# Reading an antibody interface on a DUF2285 protein

The target is a DUF2285 domain-containing protein from Mesorhizobium, and the sequence used may be just one domain of it. The binder is an antibody Fv.

Target: MPNKASAVSTHVPWSGHLTAYDREHQPIFLMLLQAWFEEAGVEEMAEILGIDPWEEPVRARDAVRSHLDRLVWQLLTTGLFKD

Starting design: VH: QVQLQESGPGLVAPSQSLSITCTVSGFSFSSNSFNWVRQPPGKGLEWLGMIFSSGRAYYNSALKSRLSISKDNSKSQVFLKMNSLHTDDTARYYCARGYDYSLLYWGQGTTVTVSS VL: DIVLTQSPASLSASVGETVTITCRASGNIYDQLAWYQQKQGKSPQLLVYYGSNLADGVPSRFSGSGSGTQYSLKINSLQPDDFGSYYCQHSVNGRTFGGGTKLEIK

This is the structural model for those sequences.
């Protein structure tokens, strides 16, 4: 189920504009958005990111937080997921 | 409103297989993970395993060879199967929703007795 | 595997007292420690997650603390409803529970 196209970064590249990373990983951000609204925890979100939360607990937490922070920015500033 | 309800056979003979169903309502099933935990009479809690939303399952290493966890999204159900039962498998079996490295919502559990 | 040693195994206390239960991990658990309360004949209920965060609806007289390998659950001003069993649990390479602490009325 995880998207194989490219591995996620532990720390999302940050910009005040949409980035190539944002566009390349839009399906993952959509999956995270749904998981967040359904109150899934960090373990499930790490699985969505393709990171094993048992073997890499620090990387999992860092990546989930970084992607959620970027997702919030996307929602508030771009209208990218306005459906 | 959130409900997890376990349903199992009650009494099972040794060497046979156990099947328990957890039926979930009151929150989205398909985007969440689910865990199985058991508690023998008068004893502590033992984690058996879990299933992620993807369908990928993880198991307690000591029991892994006897366990299978699966789910059916269309029915909002999680299944536990345990083979080769011993009397030591007598316990109350719980399903629980995972959240942030913990178990947030628990079912009421179902008692399984393994006896001849 | 990372083992949790929970102490004491049983504890007697009076209503109004303050008690502390400890949980020691044999290795780093990255603050991924939860506490549960289980009253006689009932399912466990989450009290604390990530070492110190109270779950919704849990009274503020409960508090979790600790980091690394040492964690504690403190219950201030015990109420009659607080007697029961308490379990800690970590989530590194699966989930592992401590042996439990039975809290009984003195």
């Amino acid at each position: 189920m995880p998207n194989k196209a490219s591995a996620v970064s532990t720390h999302v590249p940050w910009s005040g504009h949409l980035t190539a990373y944002d566009r390349e990983h839009q399906p993952i951000f959509l999956m995270l958005l749904q998981a967040w609204f359904e109150e899934a925890g960090v373990e499930e979100m790490a699985e969505i990111l393709g990171i094993d939360p048992w073997e890499e607990p620090v990387r999992a937490r860092d990546a989930v937080r970084s992607h959620l922070d970027r997702l919030v920015w996307q929602l508030l500033t771009t209208g990218l997921f306005k459906d | 409103q959130v409900q997890l309800q376990e349903s199992g056979p009650g009494l099972v003979a040794p060497s046979q297989s156990l099947s328990i169903t957890c039926t979930v309502s009151g929150f989205s099933f398909s985007s969440n993970s689910f865990n199985w935990v058991r508690q023998p009479p008068g004893k502590g809690l033992e984690w058996l395993g879990m299933i992620f939303s993807s369908g990928r399952a993880y198991y307690n290493s000591a029991l892994k060879s006897r366990l299978s966890i699966s789910k059916d999204n269309s029915k909002s159900q999680v299944f536990l199967k345990m083979n080769s039962l011993h009397t030591d498998d007598t316990a109350r079996y719980y399903c629980a929703r995972g959240y942030d490295y913990s178990l947030l919502y628990w079912g009421q559990g179902t008692t399984v007795t393994v006896s001849s | 595997d990372i083992v949790l040693t929970q102490s004491p195994a049983s504890l007697s206390a009076s209503v109004g007292e303050t008690v502390t239960i400890t949980c020691r991990a044999s290795g780093n658990i990255y603050d991924q420690l939860a506490w549960y309360q289980q009253k006689q004949g009932k399912s466990p209920q989450l009290l604390v997650y990530y070492g110190s965060n109270l779950a919704d609806g849990v009274p503020s007289r409960f508090s979790g603390s600790g980091s690394g390998t040492q964690y504690s659950l403190k219950i201030n001003s015990l109420q009659p409803d607080d007697f029961g069993s308490y379990y800690c649990q970590h989530s590194v390479n699966g989930r592992t529970f401590g042996g439990g602490t039975k809290l009984e009325i003195k």

Nothing here has been tested at the bench: the structures and all changes in binding come from computation. Numbering runs sequentially along each chain rather than following an antibody scheme. Binder residues carry a VH or VL label, and unlabelled residues belong to the target.

The starting design sits over an acidic stretch of helix and loop. VH S28 and VH S31 meet E38, while CDR-H3 follows E39 through E43 and reaches P53. CDR-H2 covers E43, E44, E47 and the loop from D52 to W54. VL Y30 rests against P57 and V58. Salt bridges join VH R56 to E47 and VL R95 to E43.

Each variant is compared with the reference, the best design so far.

## 1. VH Y58→I

VH Y58, in CDR-H2, hydrogen-bonds to D52 and lies against W54. Substituting isoleucine is predicted to be neutral, and the reference stays.

Isoleucine keeps the W54 contact but cannot form the hydrogen bond. This suggests that nonpolar contact with the tryptophan matters more than the bond to D52.

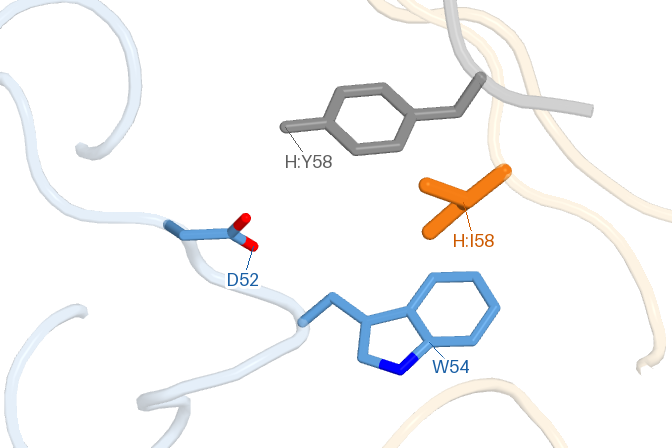
VH Y58→I near target D52 and W54, with the old side chain in gray, the new one in orange and target residues in blue. These views use one predicted model apiece and draw its polar contacts as dashes; the text follows the consensus of the predictions, so the two can differ.

## 2. VH R56→W

VH R56, also in CDR-H2, forms a salt bridge with E47. The tryptophan variant is a poorer predicted binder and is dropped.

It cannot be placed reliably on the target, so its contacts are unknown. Trading a flexible cation for a bulky, neutral ring probably costs useful charge pairing.

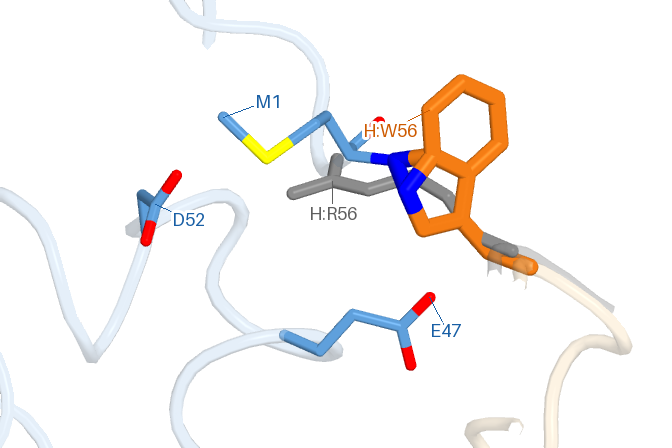
VH R56→W with target M1, E47 and D52.

## 3. VH F52→H

VH F52 sits in CDR-H2 against E43, E44, E47, P53 and W54. With histidine here, predicted binding is improved, and this variant becomes the reference.

VH H52 touches E43 and E47 and hydrogen-bonds to the E43 backbone. A smaller, polar ring plausibly suits these acidic surroundings better than phenylalanine. Other contacts shift too: framework residue VH W47 meets W54 and VH Y101 reaches P57, while VH S28 loses its hold on E38 and VH S53 its backbone bond to E44.

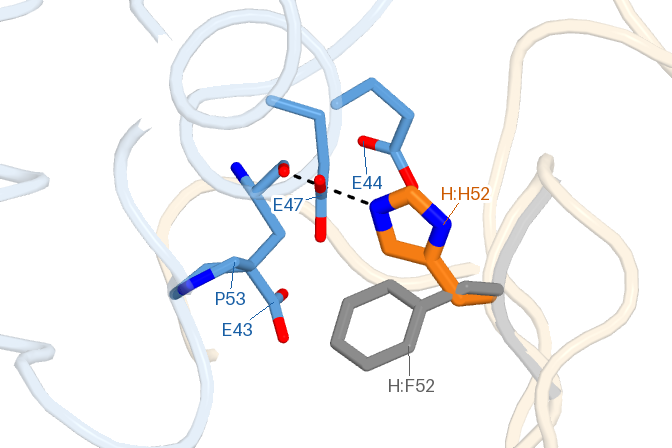
VH F52→H with target E43, E44, E47 and P53, the old binder overlaid on the new pose.

## 4. VH Y58→Q

In the new reference, VH Y58 leans on W54. Glutamine has a strongly negative predicted effect and is not kept.

No dependable pose emerges. Since isoleucine was tolerated in the starting design, the likely problem is a polar amide where W54 prefers a nonpolar neighbour.

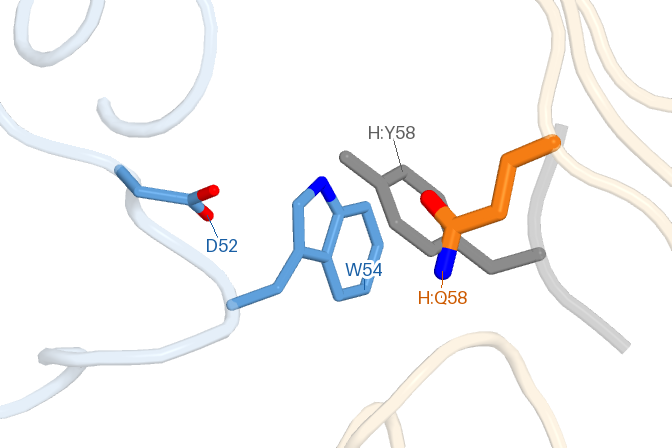
VH Y58→Q beside target D52 and W54.

## 5. VL Y50→N

VL Y50, in CDR-L2, lies against R61. Predicted binding is essentially unchanged with asparagine, so the reference keeps tyrosine.

The shorter side chain only grazes R61 and R65. VH Y101 picks up contact with R61, and VL Q32 touches P57 and bonds to its backbone, while VH D100 loses its bond to the V42 backbone. These shifts may offset one another, leaving the ring dispensable.

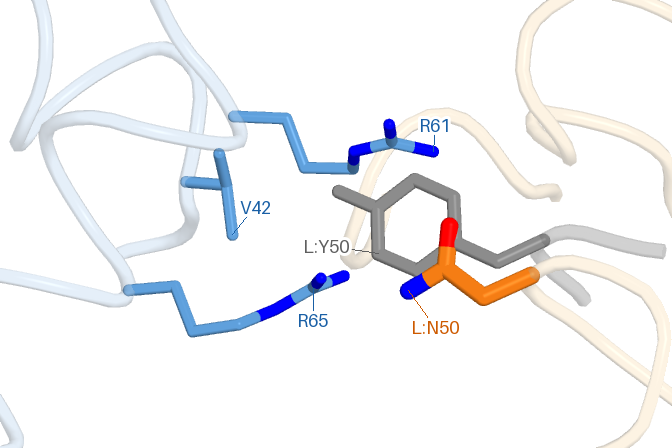
VL Y50→N with target V42, R61 and R65.

## 6. VH Y101→K

VH Y101 of CDR-H3 nestles among V42, E43, P53 and P57 and hydrogen-bonds to the P53 backbone. The lysine variant is a much poorer predicted binder and is discarded.

Its placement on the target is uncertain. Although lysine might pair with E43, it probably cannot replace a broad ring lying against valine and prolines.

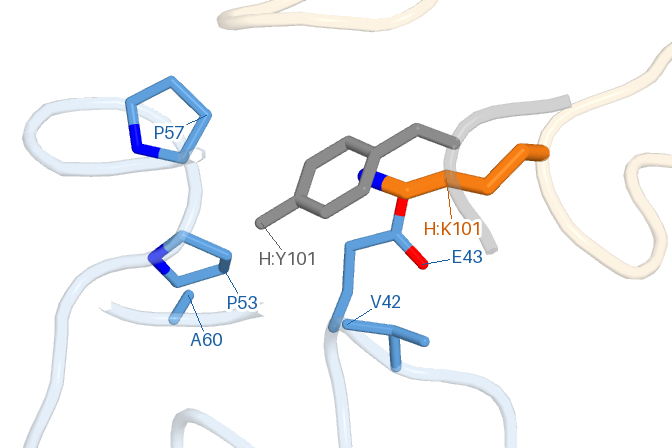
VH Y101→K among target V42, E43, P53, P57 and A60.

## 7. VL Y50→R

Here arginine replaces the tyrosine that rests on R61. Predicted binding is weaker, and the reference stands.

VL R50 still touches R61 but brings its positive charge close to R65. VH R56 gains a salt bridge with D52, and VH D100 loses its V42 backbone bond. The neutral asparagine variant lost that bond too, so repulsion is the likelier cause: this corner of the target is basic.

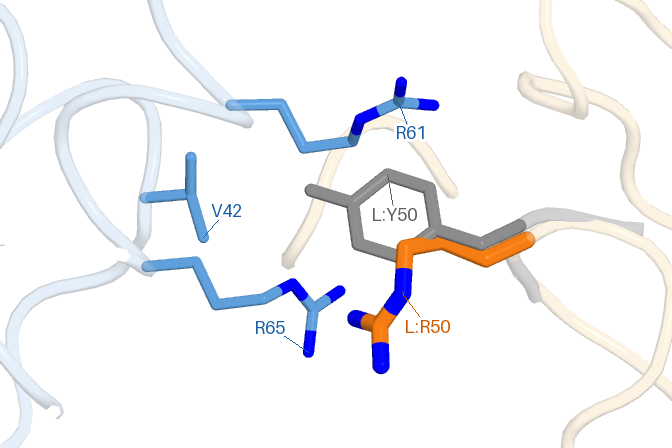
VL Y50→R with target V42, R61 and R65.

## 8. VH S28→Y

VH S28, in CDR-H1, now only brushes E38. Tyrosine is predicted to be beneficial and joins VH H52 in the reference.

The ring settles against E38. Its greater reach probably lets it cover surface at the edge of the site that serine leaves exposed.

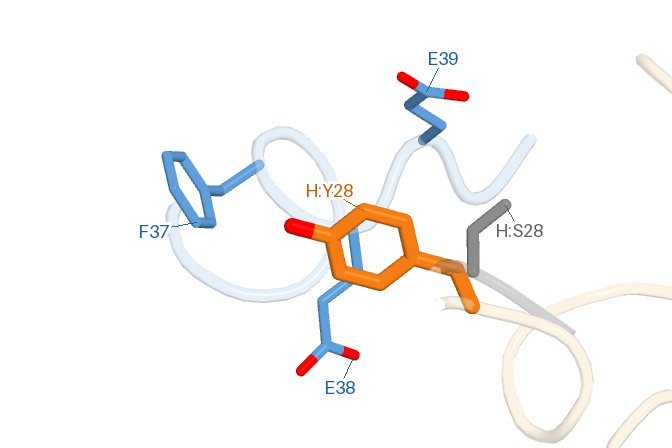
VH S28→Y near target F37, E38 and E39.

## 9. VH Y58→Q

VH Y58 still lies against W54, and glutamine is now tried in the VH Y28 background. Predicted binding is greatly reduced, so tyrosine stays.

This time a pose is available, in which VH Q58 touches W54 and hydrogen-bonds to it. VH H52 shifts from E43 toward E47 and W54, and VH S31 meets E38. However, VH W47 loses W54 and VH Y101 loses P57. The new hydrogen bonds apparently do not repay the disturbed packing.

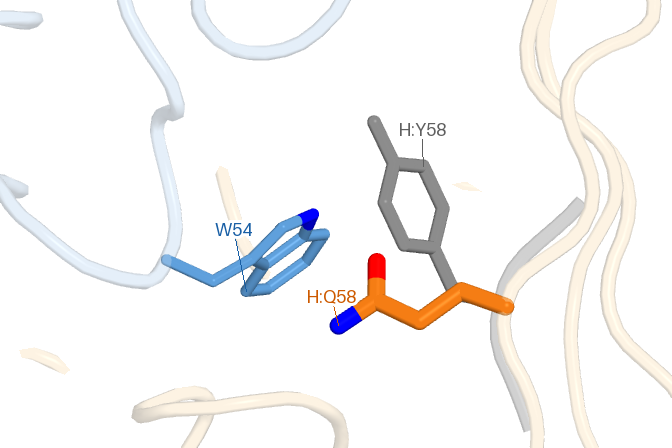
VH Y58→Q beside target W54, the old binder overlaid on the new pose.

## 10. VH Y58→A

Alanine cuts the same W54-facing side chain back to a methyl group. The predicted effect is negative, and the variant is set aside.

VH A58 scarcely reaches W54, and VH H52 trades its E43 contacts for a bond to E44, among other small shifts. Taken together, the substitutions here suggest that W54 needs nonpolar bulk, and that a polar replacement costs more than a small one.

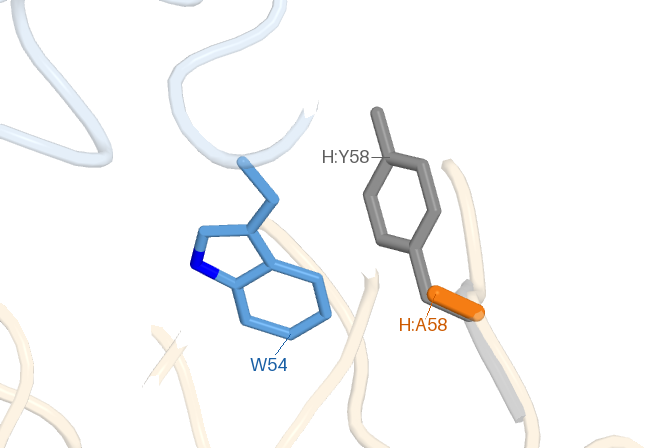
VH Y58→A beside target W54.

## 11. VL G94→K

VL G94, in CDR-L3, makes only glancing contact with W54. Lysine is predicted to be strongly deleterious and is not carried forward.

It finds no lasting partner on the target. VH W47 loses W54, VH Y101 gains R61, and VH D100 makes a backbone bond to E43 that comes with their negative charges lying close. A long, charged side chain may unsettle the loops around W54.

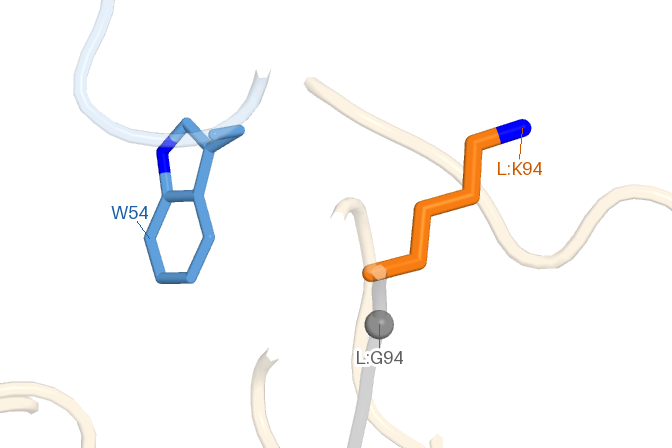
VL G94→K near target W54.

## 12. VH S33→K

VH S33, in CDR-H1, hydrogen-bonds through its backbone to E44. With lysine, predicted binding is far weaker, and serine is retained.

The model gives no trustworthy pose. A cation beside glutamates looks attractive, but a residue whose backbone already meets the target may have no room for a long side chain.

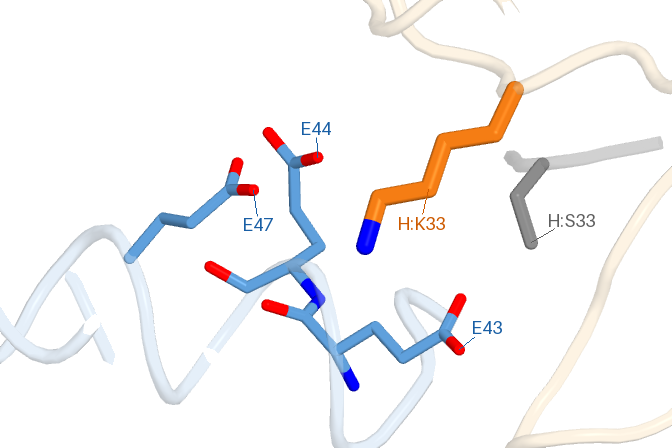
VH S33→K with target E43, E44 and E47.

## 13. VH D100→G

VH D100, in CDR-H3, touches V42 and hydrogen-bonds to its backbone. Glycine has a large negative predicted effect, leaving the reference as it is.

The binding arrangement becomes uncertain. Variant 5 lost the V42 bond without penalty, so that alone is an unlikely explanation. Glycine may instead loosen the loop that positions VH Y101.

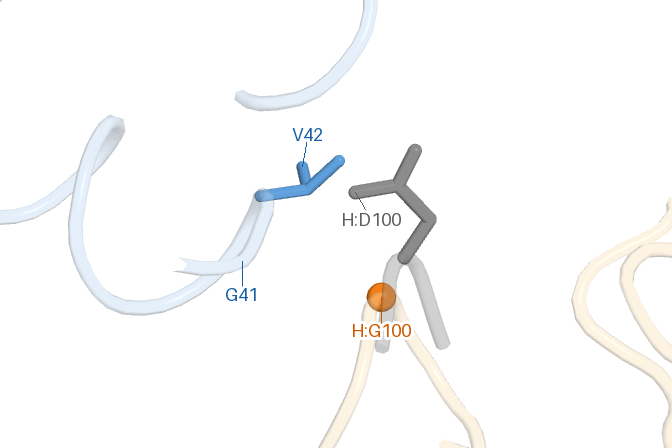
VH D100→G beside target G41 and V42.

## 14. VL Q32→S

VL Q32, in CDR-L1, hydrogen-bonds to R61. The serine variant is a far poorer predicted binder and is dropped.

Serine keeps no consistent contact with the target, probably because it is too short to reach R61. The heavy chain also adjusts: VH H52 moves from E43 to E44, VH Y58 bonds to E47 and VH S31 meets E38. The cost may therefore extend beyond the lost bond.

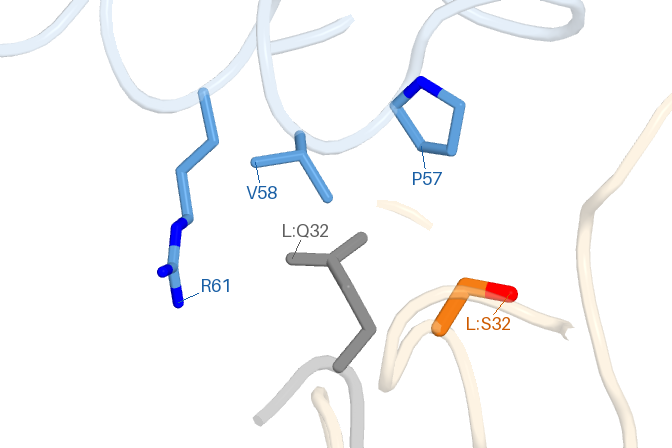
VL Q32→S with target P57, V58 and R61.

## 15. VL G94→F

Phenylalanine now replaces the glycine that skims W54. Predicted binding is reduced, though less than with lysine, and glycine stays.

The ring does lie against W54, but VH D100 again ends up near the like charge of E43. Both large side chains produce this shift, suggesting that bulk here strains the fit even when it adds contact.

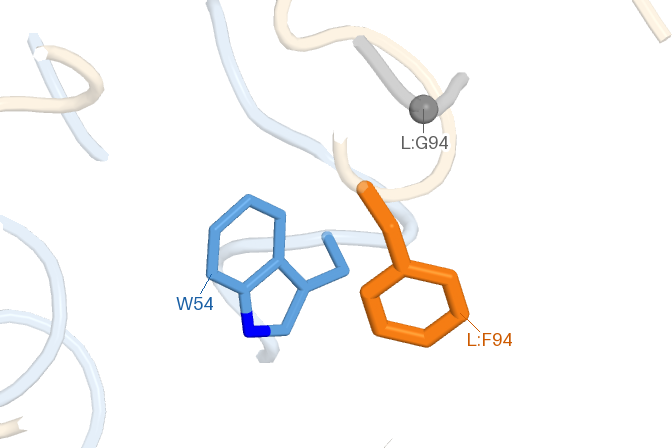
VL G94→F near target W54.

## 16. VH Y99→P

VH Y99, in CDR-H3, covers A40 and G41. The proline variant is a better predicted binder and becomes the reference.

Proline has only slight contact with G41. VH S31 gains contact with E38, but VH D100 loses V42 and VH Y101 loses a backbone bond to E43. The contacts do not explain the gain. One possibility is that proline stiffens CDR-H3 in a useful shape.

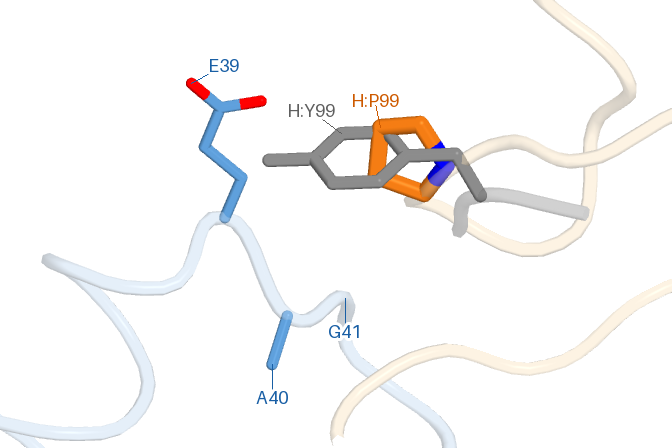
VH Y99→P with target E39, A40 and G41.

## 17. VH Y58→Q

With VH P99 in place, VH Y58 continues to rest on W54. Glutamine is predicted to be strongly deleterious here and is not adopted.

No reliable pose results. The same outcome in three backgrounds supports the inference that W54 favors a nonpolar partner.

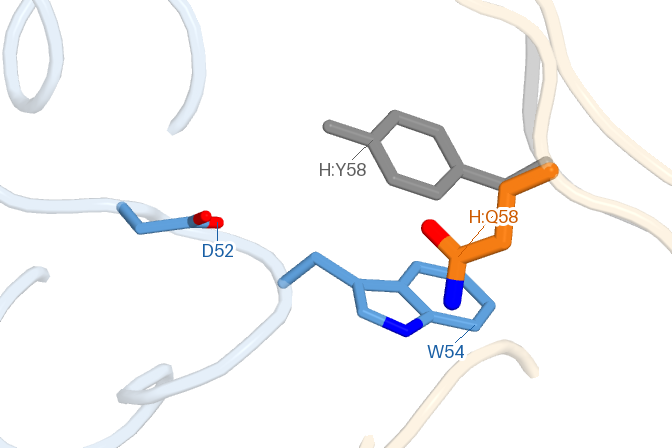
VH Y58→Q with target D52 and W54, the variant overlaid on the earlier design's pose.

## The final design

The best design is variant 16, which carries VH S28→Y / VH F52→H / VH Y99→P.

Final design: VH: QVQLQESGPGLVAPSQSLSITCTVSGFYFSSNSFNWVRQPPGKGLEWLGMIHSSGRAYYNSALKSRLSISKDNSKSQVFLKMNSLHTDDTARYYCARGPDYSLLYWGQGTTVTVSS VL: DIVLTQSPASLSASVGETVTITCRASGNIYDQLAWYQQKQGKSPQLLVYYGSNLADGVPSRFSGSGSGTQYSLKINSLQPDDFGSYYCQHSVNGRTFGGGTKLEIK

Its predicted binding is much stronger than that of the starting design, although the modelled interface is only moderately confident.

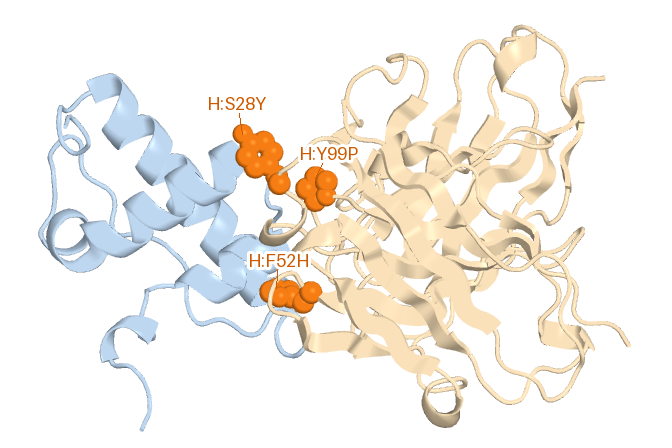
The whole final complex, with the target in pale blue, the binder in pale orange and side chains that differ from the start as orange spheres.

## What this target wants from a binder

The predictions favor aromatic or nonpolar cover at several sites. VH Y101 lies against V42, E43 and P57 and bonds to the P53 backbone, while VH Y28 covers F37 and E38. W54, flanked by VH W47, prefers a sizeable nonpolar residue at VH 58.

Along the acidic helix, they favor a polar ring at VH 52, a small residue at VH 33 and arginine at VH 56 to pair with E47. VL R95 pairs with E43, though it was never varied. At R61, they favor a neutral hydrogen-bonding side chain with the reach of VL Q32. In the loops, they favor proline at VH 99, aspartate over glycine at VH 100 and glycine at VL 94.

They argue against glutamine or alanine at VH 58, bulk at VL 94 and positive charge at VL 50, near R61 and R65. Even on this acidic surface, lysine is predicted to weaken binding greatly at VH 33, VH 101 and VL 94, so added charge seems no substitute for a good fit.